The target was an acyltransferase from Acidobacteriota, or possibly one domain of it. The binding site lay near its N-terminus, along an exposed β-strand and the neighboring loops.

Target sequence: MVLRLNVINAIPDHDCTNEPDSSFLVGYGSVITAEHRIDFTDRVSIGRRSILGGRNSSIWTHNRREGHPVTIGDYAYVGSEIRMAPGASVPDCCIVGIGAVVTRPIEEPWSLIAGVPAKRVRELDDDDRELVFGKTRKDLPDEVESQRSQREQRN

Starting sequence of the 75-residue minibinder: GQTIKIDLKDGYQIKIEIVPKKDDPNLYRMTFNLMKGDKVILSDIKDVNKEDIAVNLQKYYDIDYDKVEIILRNQ

Here is the predicted structure of the unmutated complex.
Amino acid sequence: MVLRLNVINAIPDHDCTNEPDSSFLVGYGSVITAEHRIDFTDRVSIGRRSILGGRNSSIWTHNRREGHPVTIGDYAYVGSEIRMAPGASVPDCCIVGIGAVVTRPIEEPWSLIAGVPAKRVRELDDDDRELVFGKTRKDLPDEVESQRSQREQRN
Amino acid sequence: GQTIKIDLKDGYQIKIEIVPKKDDPNLYRMTFNLMKGDKVILSDIKDVNKEDIAVNLQKYYDIDYDKVEIILRNQ
Repeated sequence: MVLRLNVINAIPDHDCTNEPDSSFLVGYGSVITAEHRIDFTDRVSIGRRSILGGRNSSIWTHNRREGHPVTIGDYAYVGSEIRMAPGASVPDCCIVGIGAVVTRPIEEPWSLIAGVPAKRVRELDDDDRELVFGKTRKDLPDEVESQRSQREQRN
Repeated sequence: GQTIKIDLKDGYQIKIEIVPKKDDPNLYRMTFNLMKGDKVILSDIKDVNKEDIAVNLQKYYDIDYDKVEIILRNQ
């Protein structure tokens, strides 16, 4: 995990009306690159083996009235210069395109997510999976494989 | 208060807590703990002023991940 030139803070005397949980939680193996701004006045969670990549992304968890948590799931490959609004989320096993503005929860795993406002564009293919997990990854965590199997059953 | 938790290998965790000091509205106590489960392996405490809380983690705790990894290796 590399934290260089990032601004990661919570407002200690905020006046939010819903008592936000100022917590910044990072799972094992995740990478936060450089020059990002992360407001964790309400909870920011980054799962296992996720990458907040590139530079100059921002995550915001509050307005003057309320905190709303932001979540990045497990095995999320997040591109440069993204924005996450209060209450936004990206799921497990996803790619978030450069410059995406995530304004609400996106819950379907195995998603390519992009745009302004961001949405699921398509399911990840095998080449995308190599980007997320690496070429030599033979085994997926049981939880990740279970989520993929459930999604495939519903389709 | 504020809490930061960063999960490391083998069930270790960096836990940083920032709580206001009762007797001084401009001071906060920042506690850095290296945890294994519920056990505190290493601890450091700083009192910081409110203006300084709004800066990044590296200013207050120069987290040298190589040094933390050396500590874990020697456990």

All structures and binding outcomes described here were computed, and none was measured. In the starting complex, the binder's first strand paired with the target backbone at Ser22, Phe24 and Val26, while its helix reached target Met1, Leu3, Pro12 and Asp13. Each design carried one binder mutation and was compared with the parent sequence, meaning the best sequence up to that point.

According to the structural model, mutating isoleucine 6 to lysine greatly decreased binding. Ile6, in the first strand, had rested against target Val26, and the mutant could not be placed on the target with confidence. A charged side chain was probably a poor partner for this nonpolar neighbor.

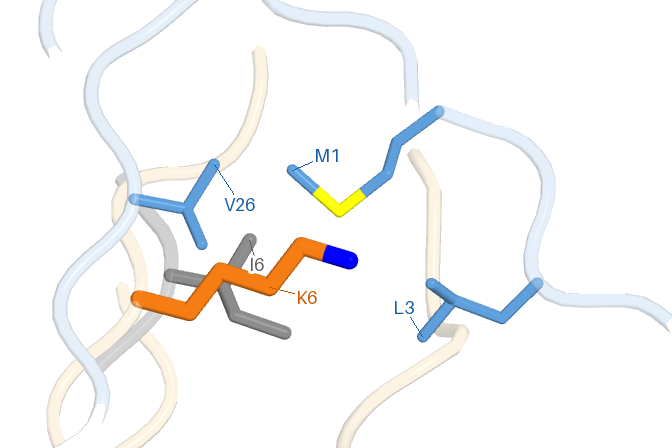
Isoleucine 6 (gray) to lysine (orange), overlaid on the parent pose, with target Met1, Leu3 and Val26 in blue. Only one of the repeated predictions is pictured each time, with dashes for its possible hydrogen bonds; the discussion ignores those that don't recur across predictions.

The predicted effect of aspartate 7 to proline was much weaker binding. Asp7 had formed a backbone hydrogen bond with target Val26 and contacted Gly27 and Tyr28, whereas the mutant had no reliable pose. Proline lacks an amide hydrogen and could have disturbed strand pairing, although losing the aspartate side chain may also have mattered.

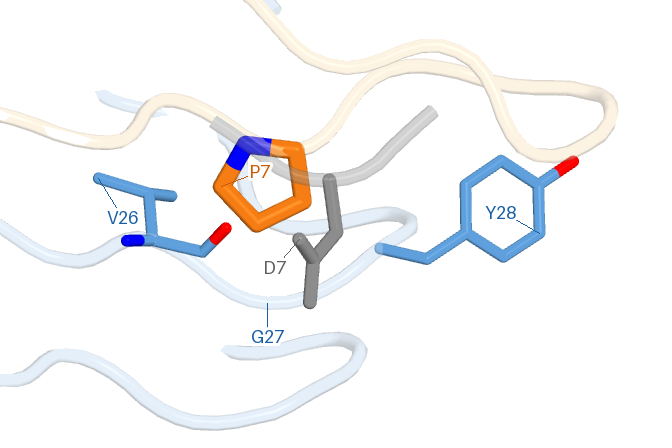
Aspartate 7 to proline, overlaid on the parent pose, beside target Val26, Gly27 and Tyr28.

Alanine 54 to lysine, in the helix, registered a drop in computed affinity. Ala54 had only grazed target Asn9, and the lysine found no lasting partner. The binder shifted, and its Lys50 lost contact with target Pro12, suggesting that the longer side chain did not fit the original arrangement.

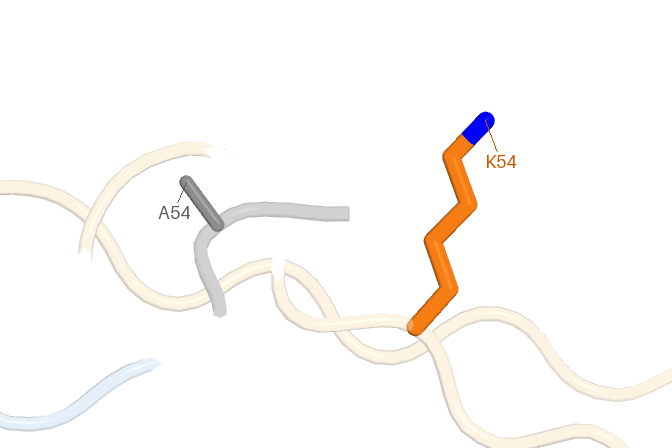
Alanine 54 to lysine, with the parent overlaid on the new pose and no target residue close enough to draw.

Relative to the parent sequence, aspartate 7 to asparagine sharply lowered predicted affinity. No dependable pose remained in which to find the contacts with target Val26, Gly27 and Tyr28. Asparagine is similar in size and can make the same backbone bonds, so the negative charge may have been important, although Asp7 had shown no salt bridge to the target.

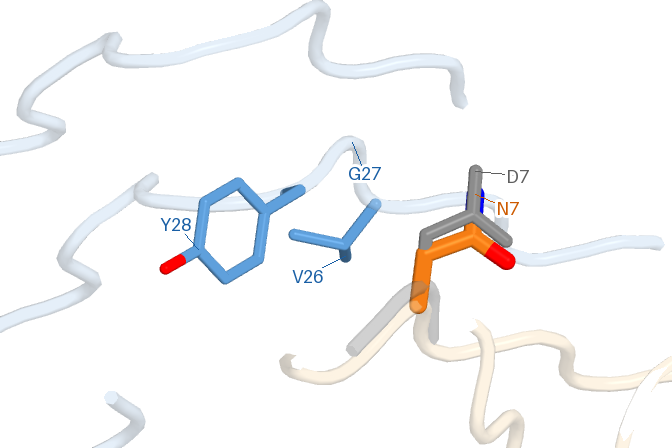
Aspartate 7 to asparagine, near target Val26, Gly27 and Tyr28.

The expected effect of isoleucine 6 to glutamate on affinity was detrimental. Glu6 still touched target Val26 and added a hydrogen bond to the Met1 backbone. Elsewhere, binder Lys50, Leu57 and Tyr61 gained contacts with target Asp13, Phe40 and Ile8, respectively. These gains did not rescue the design, and with both charges disfavored, position 6 appeared to prefer a hydrophobic residue.

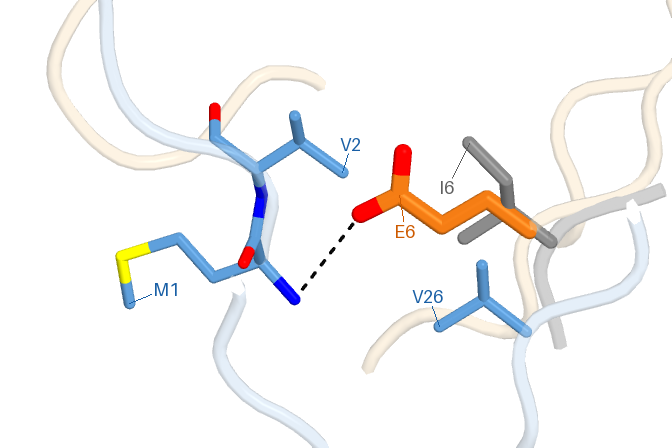
Isoleucine 6 to glutamate, with target Met1, Val2 and Val26.

In the model, tyrosine 28 to valine, in the binder's third strand, decreased binding. The tyrosine had lain against target Pro12, but valine made no persistent target contact. The pose moved, and binder Lys50 also came away from Pro12. Aromatic rings stack well on proline, and valine was probably too short to substitute.

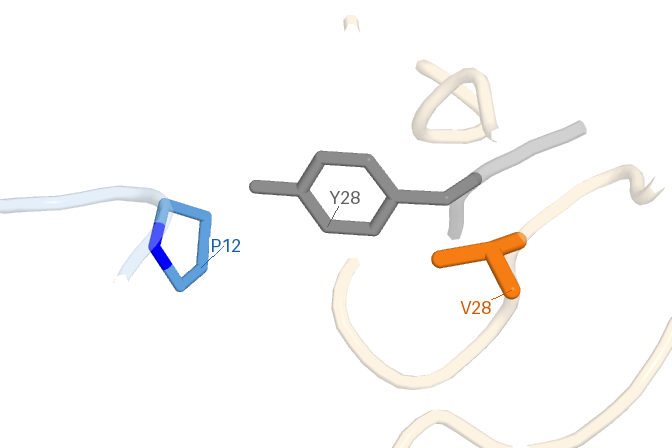
Tyrosine 28 to valine, next to target Pro12.

With glutamine 2 to glutamate, binding was predicted to become far weaker. Gln2, at the start of the first strand, had hydrogen-bonded to the backbone of target Ala10 and nestled against Ala10 and Ser22. The mutant's placement was uncertain. Glutamate keeps the shape of glutamine but cannot donate a side-chain hydrogen bond, a plausible reason for the loss.

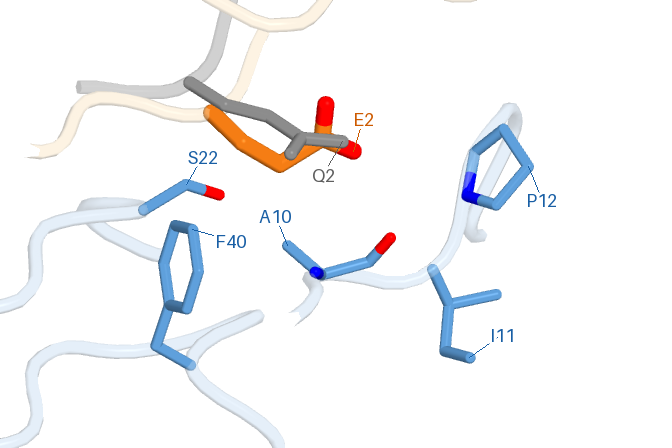
Glutamine 2 to glutamate, among target Ala10, Ile11, Pro12, Ser22 and Phe40.

Glutamine 58 to glutamate registered a rise in computed affinity. This helix residue exchanged a hydrogen bond to the backbone of target Leu3 for one to the backbone of Leu5, and came into contact with Arg4. A carboxylate may have suited the surroundings of that positive arginine, though no salt bridge was seen. The design became the parent sequence.

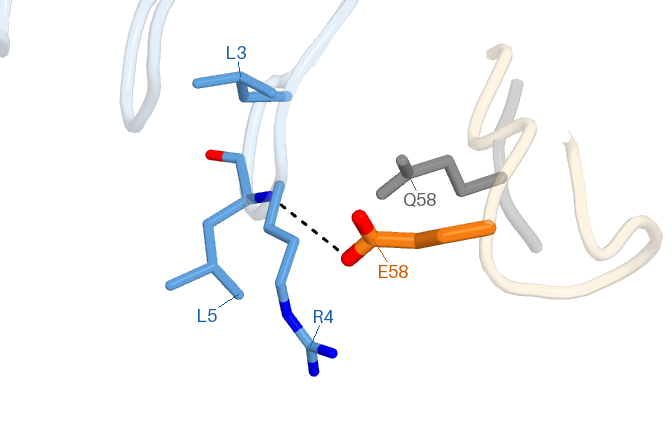
Glutamine 58 to glutamate, alongside target Leu3, Arg4 and Leu5.

Against this new baseline, aspartate 7 to isoleucine greatly lowered predicted affinity. The parent's contacts with target Val26, Gly27 and Tyr28 gave way to an unreliable pose. Isoleucine generally favors β-strands, so strand propensity alone did not seem to be what this position required.

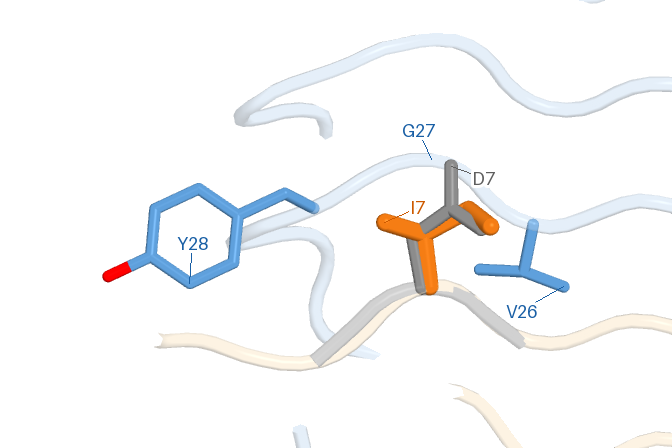
Aspartate 7 to isoleucine, near target Val26, Gly27 and Tyr28.

Isoleucine 70 to glutamate was expected to benefit affinity. Neither residue at this helix position made sustained contact with the target, so the contacts did not explain the gain. The mutation was carried forward with Glu58.

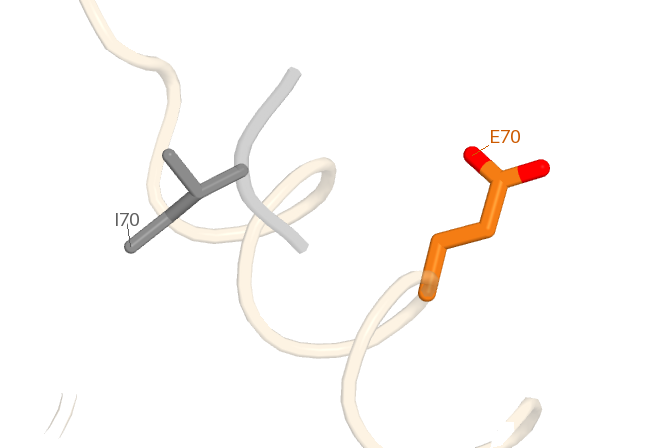
Isoleucine 70 to glutamate, with the parent overlaid on the new pose and no target residue within drawing range.

The model indicated that lysine 5 to isoleucine left binding essentially unaffected. Both residues formed backbone hydrogen bonds with target Phe24 and Val26 and leaned against Leu25. This strand position apparently contributed through its backbone and a nonpolar contact that either side chain could supply. The parent sequence kept Lys5.

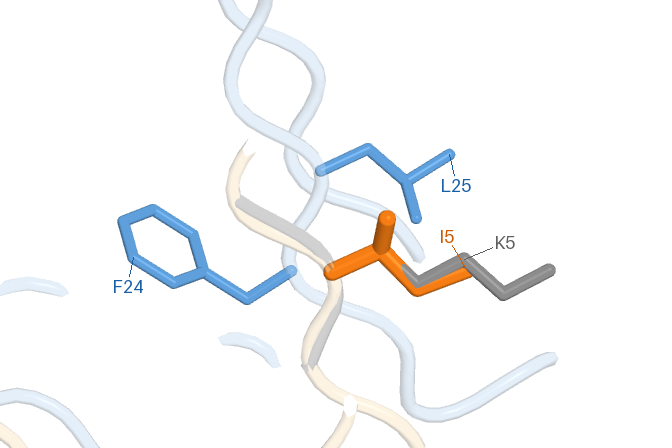
Lysine 5 to isoleucine, beside target Phe24 and Leu25.

The predicted consequence of lysine 50 to phenylalanine was much weaker binding. From the helix, Lys50 had touched target Pro12 and Asp13 and formed a salt bridge with the latter. Phe50 retained only the Pro12 contact, which suggested that nonpolar packing could not replace the charge pair.

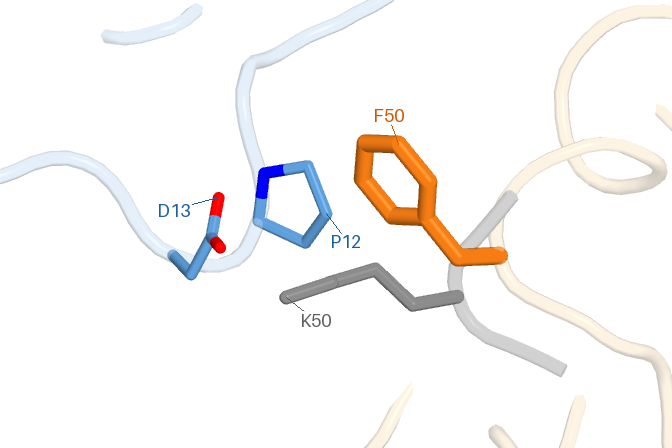
Lysine 50 to phenylalanine, facing target Pro12 and Asp13.

For tyrosine 61 to phenylalanine, also in the helix, computed affinity went up. Tyr61 had contacted target Val2 and Ile8 and hydrogen-bonded to the Ile8 backbone. Phe61 gave up that bond, kept both contacts and added target Phe24. Removing the hydroxyl probably let the ring settle better among these hydrophobic residues. The mutation joined Glu58 and Glu70 in the parent sequence.

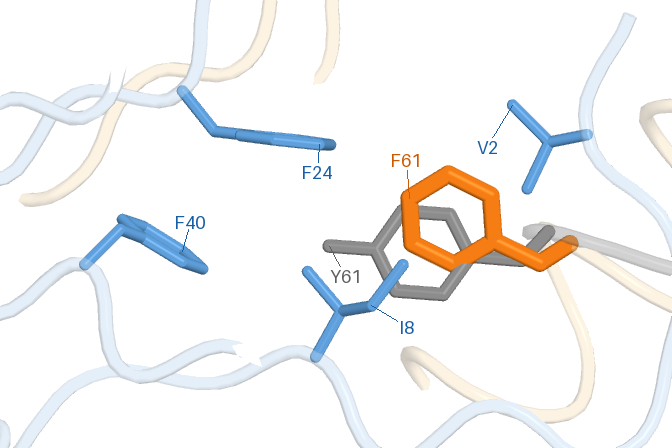
Tyrosine 61 to phenylalanine, among target Val2, Ile8, Phe24 and Phe40.

Compared with the updated parent, lysine 50 to tyrosine lowered predicted affinity. Like phenylalanine, tyrosine stayed against target Pro12 but lost Asp13 and the salt bridge. Its hydroxyl did not take over the interaction, again pointing to a preference for positive charge here.

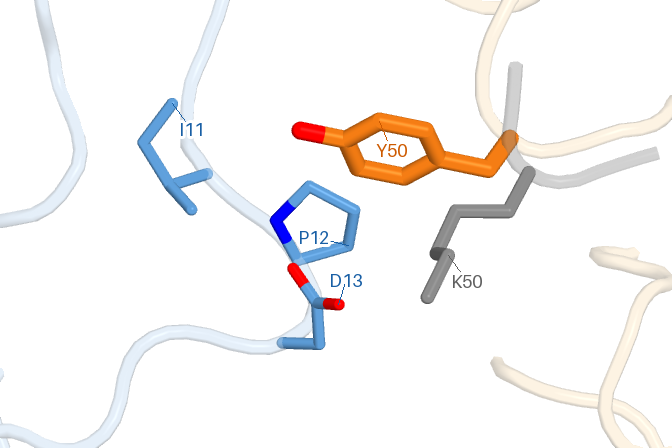
Lysine 50 to tyrosine, with target Ile11, Pro12 and Asp13.

The modelled effect of isoleucine 4 to threonine on affinity was unfavorable. Ile4, in the first strand, had reached both Phe24 and Phe40 of the target, while Thr4 reached only Phe24. The smaller, more polar side chain probably covered this aromatic patch less well.

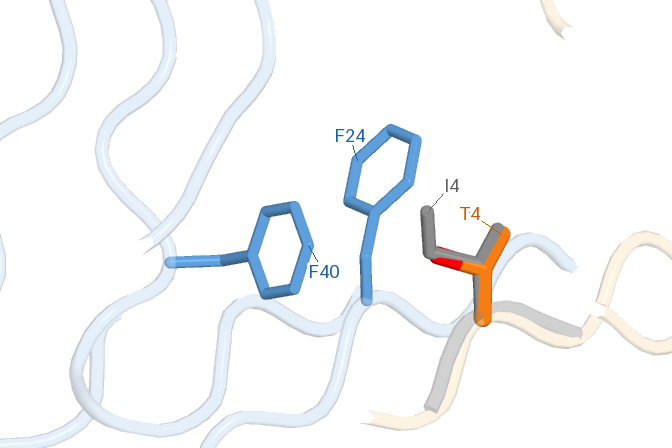
Isoleucine 4 to threonine, beside target Phe24 and Phe40.

According to the model, aspartate 7 to tyrosine decreased binding. Unlike the other replacements at this position, Tyr7 preserved the backbone bond to target Val26 and the contacts with Gly27 and Tyr28, so the contacts did not account for the decline. All four replacements had removed the negative charge, which remained a possible but unproven cause.

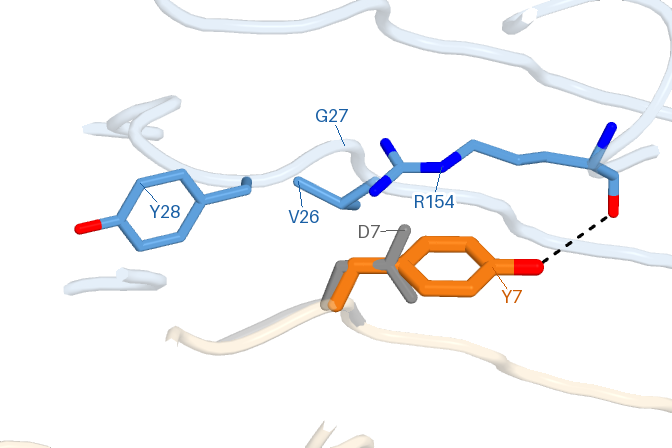
Aspartate 7 to tyrosine, with target Val26, Gly27, Tyr28 and Arg154.

The best design overall combined glutamine 58 to glutamate, isoleucine 70 to glutamate and tyrosine 61 to phenylalanine. It was predicted to bind far better than the starting sequence, and its interface was modelled with confidence.

Final sequence: GQTIKIDLKDGYQIKIEIVPKKDDPNLYRMTFNLMKGDKVILSDIKDVNKEDIAVNLEKYFDIDYDKVEEILRNQ

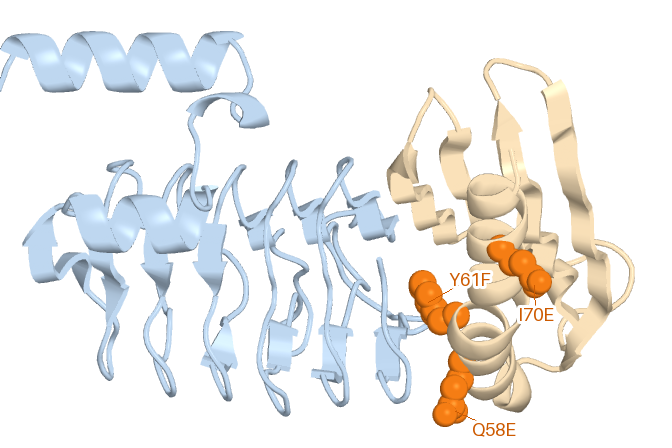
The final complex, with the target in pale blue, the binder in pale orange and the side chains that differ from the start as orange spheres.

In the final complex, binder Leu57 lay against target Asn9 and Phe40, and Tyr65 against Met1 and Val2. Target Arg4 was engaged by binder Asp62 and by a salt bridge from Asp66. Glu58 was no longer among the steady contacts, so its benefit, like that of Glu70, may have been indirect.

Overall, the predictions favored a binder strand whose residues 3, 5 and 7 paired with the target backbone at Ser22, Phe24 and Val26. Along that strand, they favored a side-chain hydrogen-bond donor, glutamine, at position 2 for target Ala10, and hydrophobic isoleucines at position 4 for Phe24 and Phe40 and at position 6 for Val26. Aspartate was preferred at position 7, while position 5 accepted lysine or isoleucine. Beyond the strand, they favored an aromatic ring at 28 against target Pro12, lysine at 50 opposite Asp13, a small residue at 54, phenylalanine at 61 among Val2, Ile8 and Phe24, and glutamates at 58 and 70. They weighed against charge at positions 2, 6 and 54, smaller side chains at 4 and 28, aromatic residues at 50, and every tested replacement of Asp7.